Minibinder mutations against a Paenibacillus GreA/GreB domain protein

The target is the transcription elongation factor GreA/GreB C-terminal domain-containing protein from Paenibacillus.

Target sequence: MNHSLLLQTSRTQLVKQLLYFDEERNGFLNHYYPGKHPQRKQAEELINRYCTVLEQLLSDYSEEKLCSSVLIGSRLDLRYLADGYIDTYTIVFPAYTDPAEGKISWLSPLGMQLLMAQRNHEYELEVPSGKISVMIDNISFENSGEVDSAV

Starting binder sequence: MSKYEEFKEKAKEAFEEYAEEEGPENLEFYDIMDVQGFLRANFPEELKDFEKEEIREAAAELYEVLLEYLEEN

All structures and binding effects described here are predicted by computation, and none has been measured.

1. With serine in place of Gln36 and isoleucine in place of Phe50, the mutant's predicted affinity declines relative to its parent, the starting binder. Gln36, in helix 2, hydrogen bonds to target Asp87 and Tyr89, while the shorter serine makes no lasting contact. Loop position 50 bonds to target Tyr85 through its backbone with either side chain. Binder Lys52 also loses its salt bridge to target Asp87. The lost polar contacts are the likely cost, though neither mutation is tested alone.

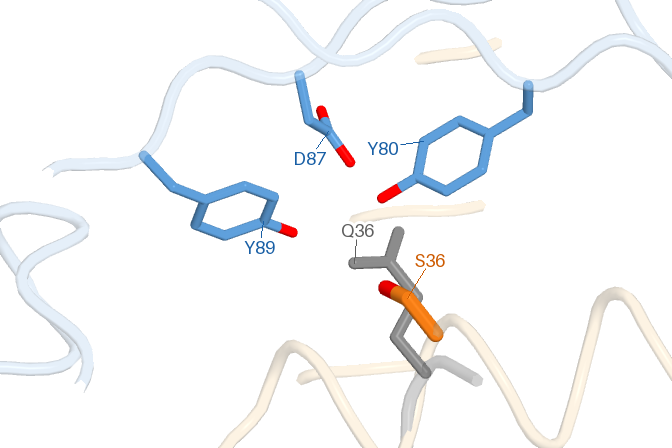
Serine in place of Gln36 near target Tyr80, Asp87 and Tyr89, with the old side chain gray, the new one orange and target residues blue. Each close-up shows one of several predicted models, with close polar atoms joined by dashes; the text counts only contacts that most of the models share.

2. Phenylalanine in place of Met33 and leucine in place of Gly37 have the predicted consequence of preserving binding. Both sit in helix 2. Phe33 keeps methionine's contact with target Tyr89 and adds Pro99, Gly102 and Ile104. Leu37 rests against target Tyr80, Leu110 and Val127, where glycine hardly reaches the surface. Binder Asp34 loses its contact with target Pro128. This largely nonpolar patch seems to accept extra bulk without rewarding it, and the parent stays.

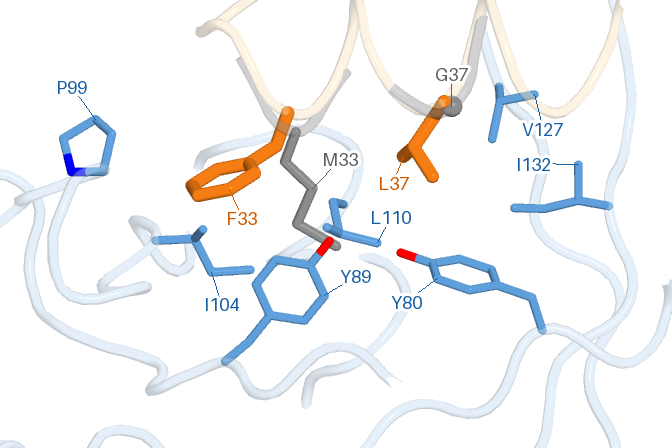
Phenylalanine in place of Met33 and leucine in place of Gly37, with target Tyr80, Tyr89, Pro99, Ile104, Leu110 and Val127.

3. If the binder takes isoleucine in place of Asp34 and histidine in place of Asn42, predicted binding goes down sharply. In the parent's helix 2, Asp34 lies against target Pro128 and Asn42 hydrogen bonds to target Ser129. The mutant cannot be placed reliably on the target, so its contacts offer no explanation, and either mutation could be responsible.

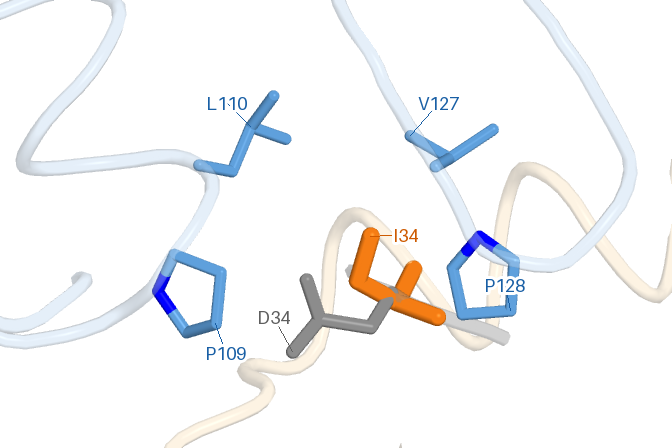
Isoleucine in place of Asp34, with target Pro109, Leu110, Val127 and Pro128.

4. With tyrosine in place of Gln36 and asparagine in place of Arg40, affinity in silico falls far below the parent's. Gln36 bonds to target Asp87 and Tyr89, and Arg40, a helical turn away, lies on target Tyr80 and forms a salt bridge with Asp83. The mutant has no dependable bound structure. Asparagine is neutral and probably too short to do arginine's job, but the bulky tyrosine may contribute too.

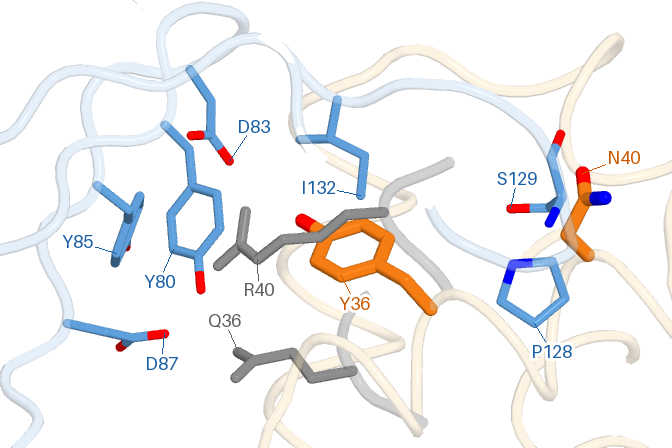
Tyrosine in place of Gln36 and asparagine in place of Arg40, with target Tyr80, Asp83, Tyr85 and Asp87.

5. Alanine in place of Met33, lysine in place of Asn42 and lysine in place of Arg56 together strengthen predicted binding. Ala33 still touches target Tyr89. Lys42 gives up the hydrogen bond to target Ser129, which also loses its bond to binder Tyr18 but gains one to the backbone of binder Phe38. In helix 4, Lys56 forms a salt bridge with target Asp87, which arginine only grazes. Binder Lys52 settles against target Tyr85, and binder Asp34 leaves target Pro128. The new charge pair may help, though no mutation is isolated. This mutant becomes the parent.

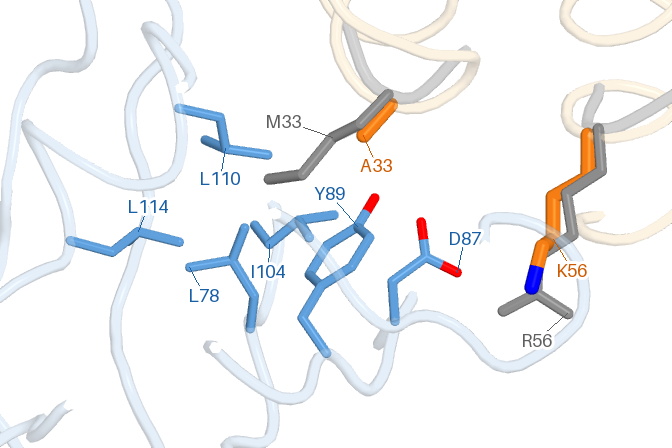
Alanine in place of Met33 and lysine in place of Arg56, with target Asp87, Tyr89, Ile104 and Leu110.

6. If leucine is put in place of Ala41, binding is expected to drop steeply. Ala41, in helix 2, sits against target Gly130, and with leucine no trustworthy complex emerges. Glycine lets a helix come close to the target's backbone, so there is probably too little room for a large branched side chain.

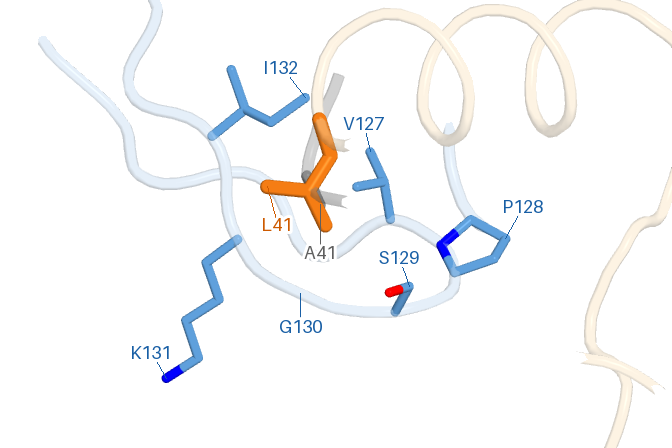
Leucine in place of Ala41, with the target stretch from Val127 to Ile132.

7. With aspartate in place of Glu28, valine in place of Ile55 and glycine in place of Lys56, computed affinity declines greatly. Loop residue Asp28 meets target Pro128 more fully than glutamate does, and binder Tyr18 and Asp34 regain their contacts with that target loop. However, Val55 only skims target Tyr85, against which isoleucine packs, and Gly56 has no salt bridge. Target Asp87 also loses binder Gln36 and Lys52, and binder Phe38 loses its backbone bond. Weaker contact with the strand carrying Tyr85 and Asp87 plausibly explains the drop, and glycine may also loosen helix 4.

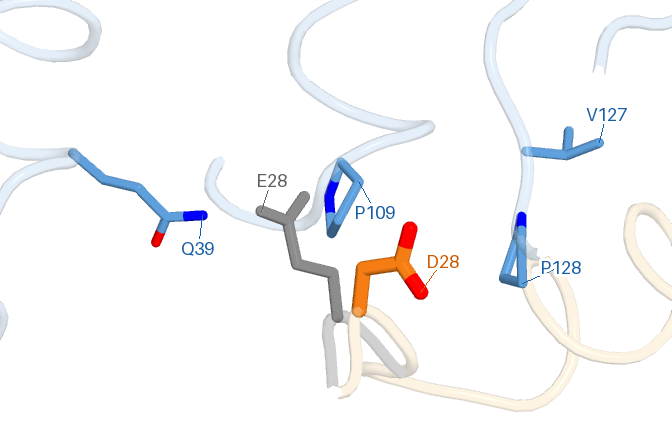
Aspartate in place of Glu28, with target Gln39, Pro109, Val127 and Pro128.

8. The modelled consequence of methionine in place of Arg40 is much weaker binding. Arginine both packs against target Tyr80 and pairs with Asp83, whereas the mutant's placement is too uncertain to assign contacts. This single mutation shows that position 40 matters. Methionine is long but can offer a carboxylate neither charge nor a hydrogen bond, which suggests that target Asp83 needs a polar partner.

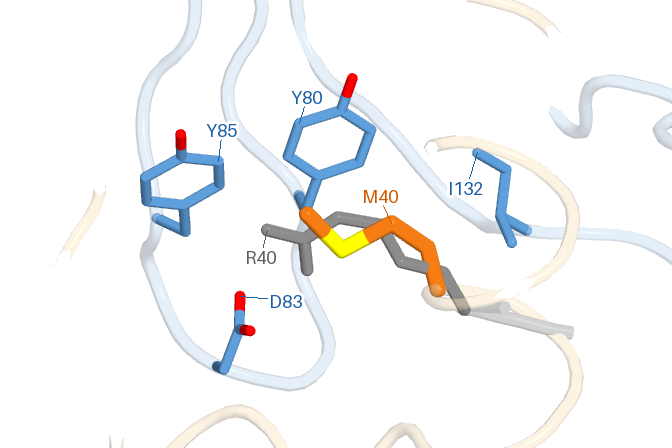
Methionine in place of Arg40, with target Tyr80, Asp83, Tyr85 and Ile132.

9. If the binder carries arginine in place of Gln36 and glutamine in place of Ala41, predicted binding goes down. Arg36 turns the hydrogen bond with target Asp87 into a salt bridge. Gln41 spreads beyond target Gly130 to Val127, Ser129 and Ile132, and hydrogen bonds to Ser129. Binder Tyr18, Asp34 and Arg40 gain contacts too, but Phe38 loses its backbone bond and Lys52 parts from target Tyr85 and Asp87. Crowding at position 41 would fit the leucine result, although Arg36 cannot be excluded as a cause.

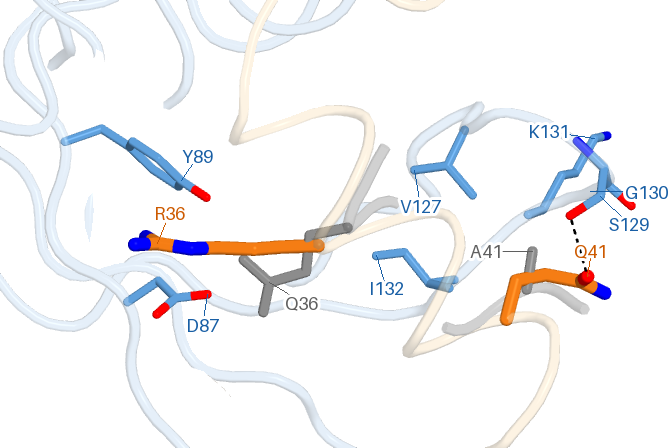
Glutamine in place of Ala41 and arginine in place of Gln36, with target Asp87, Tyr89, Ser129, Gly130 and Ile132.

10. With glycine in place of Ala41, affinity in silico is on par with the parent's. The contact with target Gly130 gives way to faint ones with Val127, Ser129 and Ile132. Binder Arg40 picks up target Ile132, while binder Phe38 lets go of target Pro128. Smallness seems to matter more here than the methyl group itself. The parent keeps alanine.

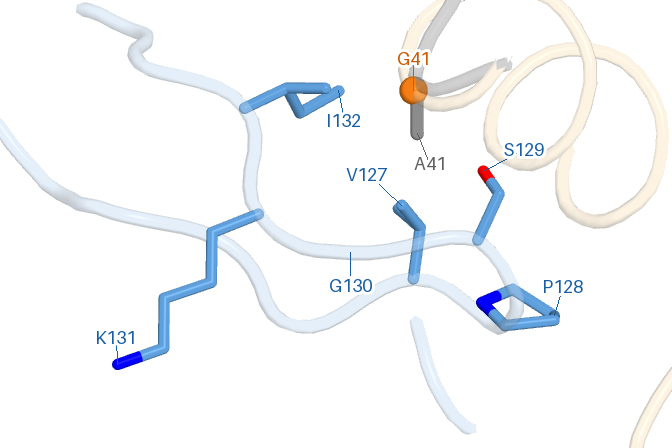
Glycine in place of Ala41, with the target stretch from Val127 to Ile132.

11. Glutamine in place of Lys52 and phenylalanine in place of Ile55 result in weaker predicted binding. Gln52 stays against target Tyr85 but lacks lysine's hydrogen bond to the Ile86 backbone and its salt bridge with Asp87. Phe55, though larger than isoleucine, loses contact with target Tyr85. Binder Gln36 also releases target Asp87, while binder Arg40 gains target Ile132. Helix 4 appears to fit this strand less well, through either mutation or both.

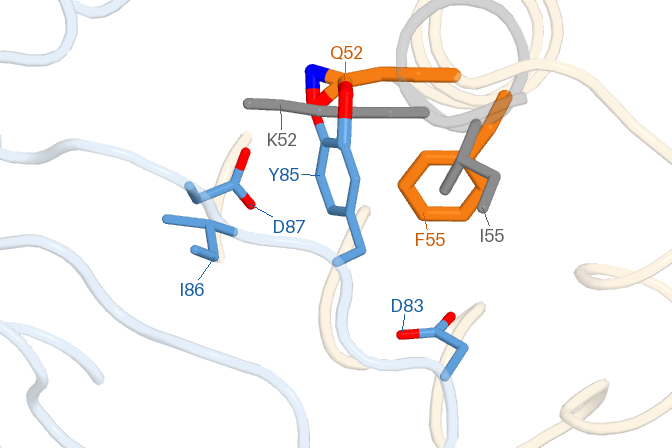
Glutamine in place of Lys52 and phenylalanine in place of Ile55, with target Asp83, Tyr85, Ile86 and Asp87.

12. If proline is put in place of Phe38, computed binding stays flat. This helix 2 position now touches target Val127 and Pro128 instead of Pro128 and Ser129, and keeps its backbone bond to Ser129. The binder shifts, its Phe29 moving from target Pro128 to Tyr32, Tyr33 and Leu107. Binder Tyr30 and Ala41 lose target Ser108 and Gly130, respectively. Gains and losses apparently cancel, and the proline is not kept.

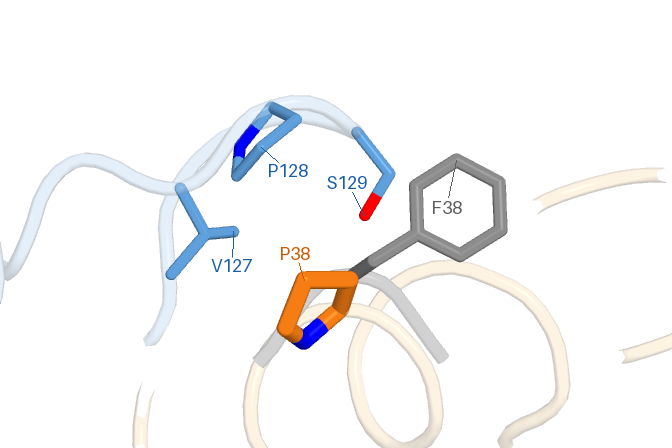
Proline in place of Phe38, with target Val127, Pro128 and Ser129.

13. With isoleucine in place of Ala19 and threonine in place of Glu51, predicted affinity improves over the parent's. Position 19, in helix 1, has no consistent target contact in either form, and loop position 51 only brushes target Tyr85 before and after. The contacts do not explain the gain. Both mutations are carried forward.

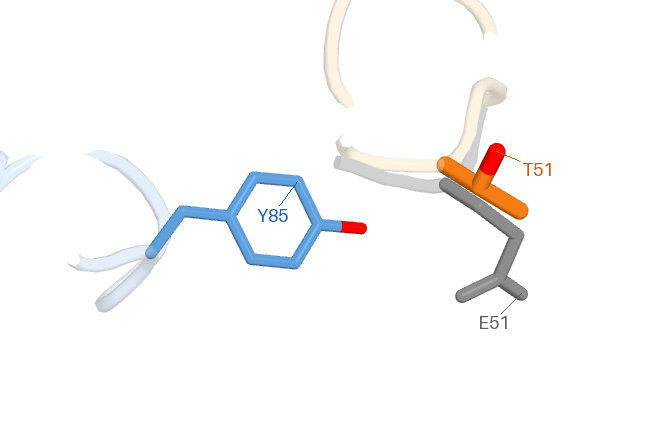
Threonine in place of Glu51, with target Tyr85.

14. The computed consequence of lysine in place of Gln36 is stronger binding. Where glutamine hydrogen bonds to target Asp87, lysine lies against it and forms a salt bridge. In the binder's loop, Glu28 gains a hydrogen bond to target His37, and Phe29 moves from target Pro128 to Tyr32 and Tyr33. Binder Tyr30 loses target Ser108, and binder Phe38 loses its backbone bond. Charge pairing probably helps, but it is no guarantee, since the Arg36 and Gln41 mutant also has this bridge. Lys36 joins the parent.

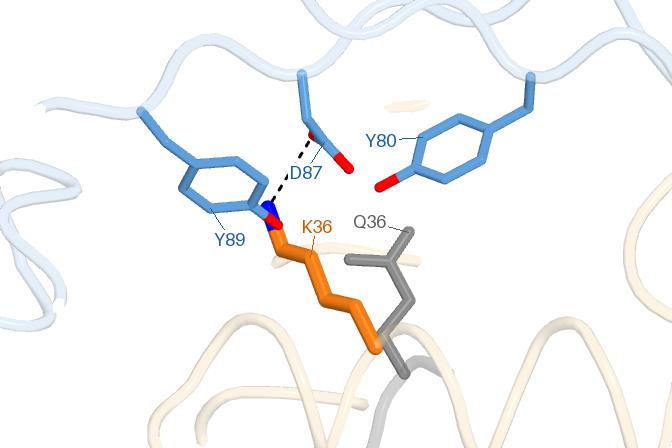
Lysine in place of Gln36, with target Tyr80, Asp87 and Tyr89.

15. If the binder takes valine in place of Leu27 and glutamine in place of Glu28, predicted binding goes up. Loop position 27 makes no stable target contact either way, and Gln28 keeps the hydrogen bond to target His37, which evidently needs no negative charge. Binder Tyr18 gains packing and a backbone hydrogen bond at target Ser129, so the benefit may be indirect. Neither mutation can be credited alone, and both pass into the parent.

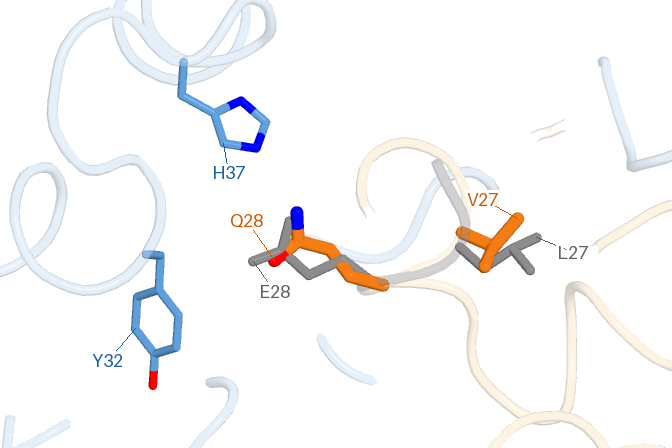
Glutamine in place of Glu28 and valine in place of Leu27, with target Tyr32 and His37.

16. With tyrosine in place of Arg40 and asparagine in place of Lys42, modelled affinity about matches the parent's. Tyr40 keeps target Tyr80, loses Tyr85, and replaces the Asp83 salt bridge with packing and a hydrogen bond. Where Lys42 only leans on target Ser129, Asn42 hydrogen bonds to it and to the backbone of Pro128 and Ser129. Binder Lys36 and Lys52 gain target Tyr80 and Tyr85, respectively. A long hydrogen bond donor may suffice at position 40, or Asn42 may be offsetting a loss. The parent is unchanged.

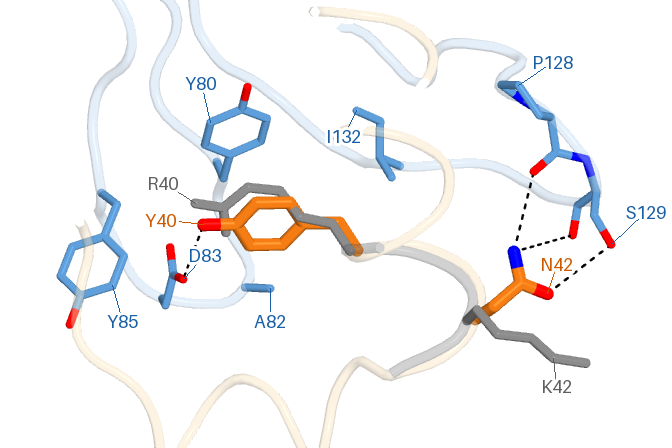
Tyrosine in place of Arg40 and asparagine in place of Lys42, with target Tyr80, Asp83, Tyr85, Pro128 and Ser129.

The best design overall is mutant 15, which has a confidently modelled interface and is predicted to bind far better than the starting binder. It carries Ile19, Val27, Gln28, Ala33, Lys36, Lys42, Thr51 and Lys56.

Final binder sequence: MSKYEEFKEKAKEAFEEYIEEEGPENVQFYDIADVKGFLRAKFPEELKDFTKEEIKEAAAELYEVLLEYLEEN

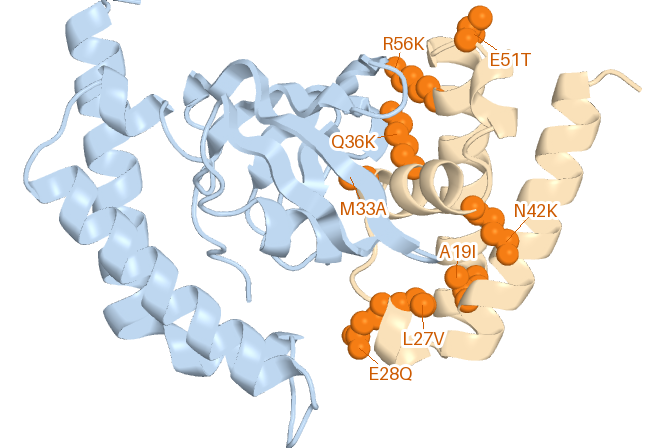
The whole final complex, with the target pale blue, the binder pale orange and side chains that differ from the start as orange spheres.

The predictions favor a binder whose helix 2 meets the target's two aspartates with long basic side chains: Lys36 at target Asp87, and Arg40 at target Asp83, Tyr80 and Tyr85. Tyrosine is tolerated at position 40, at least alongside Asn42. Binder position 41 does best small, opposite target Gly130, while binder Tyr18, Phe38 and Lys42 cover the adjoining target Pro128 and Ser129. Position 33 accepts both small and large nonpolar residues in the combinations tried.

On the flanks, the predictions favor binder Gln28 bonding to target His37, and the aromatic binder residues Phe29 and Tyr30 against target Tyr32, Tyr33 and Pro109. In helix 4 they favor Lys52 at the target's Ile86 backbone and Ile55 on its Tyr85. The salt bridges from binder Lys52 and Lys56 are not among the final contacts, so they appear dispensable. The things to avoid are bulk at position 41, a side chain at 40 that cannot bond to target Asp83, and combinations that strip partners from target Tyr85 and Asp87.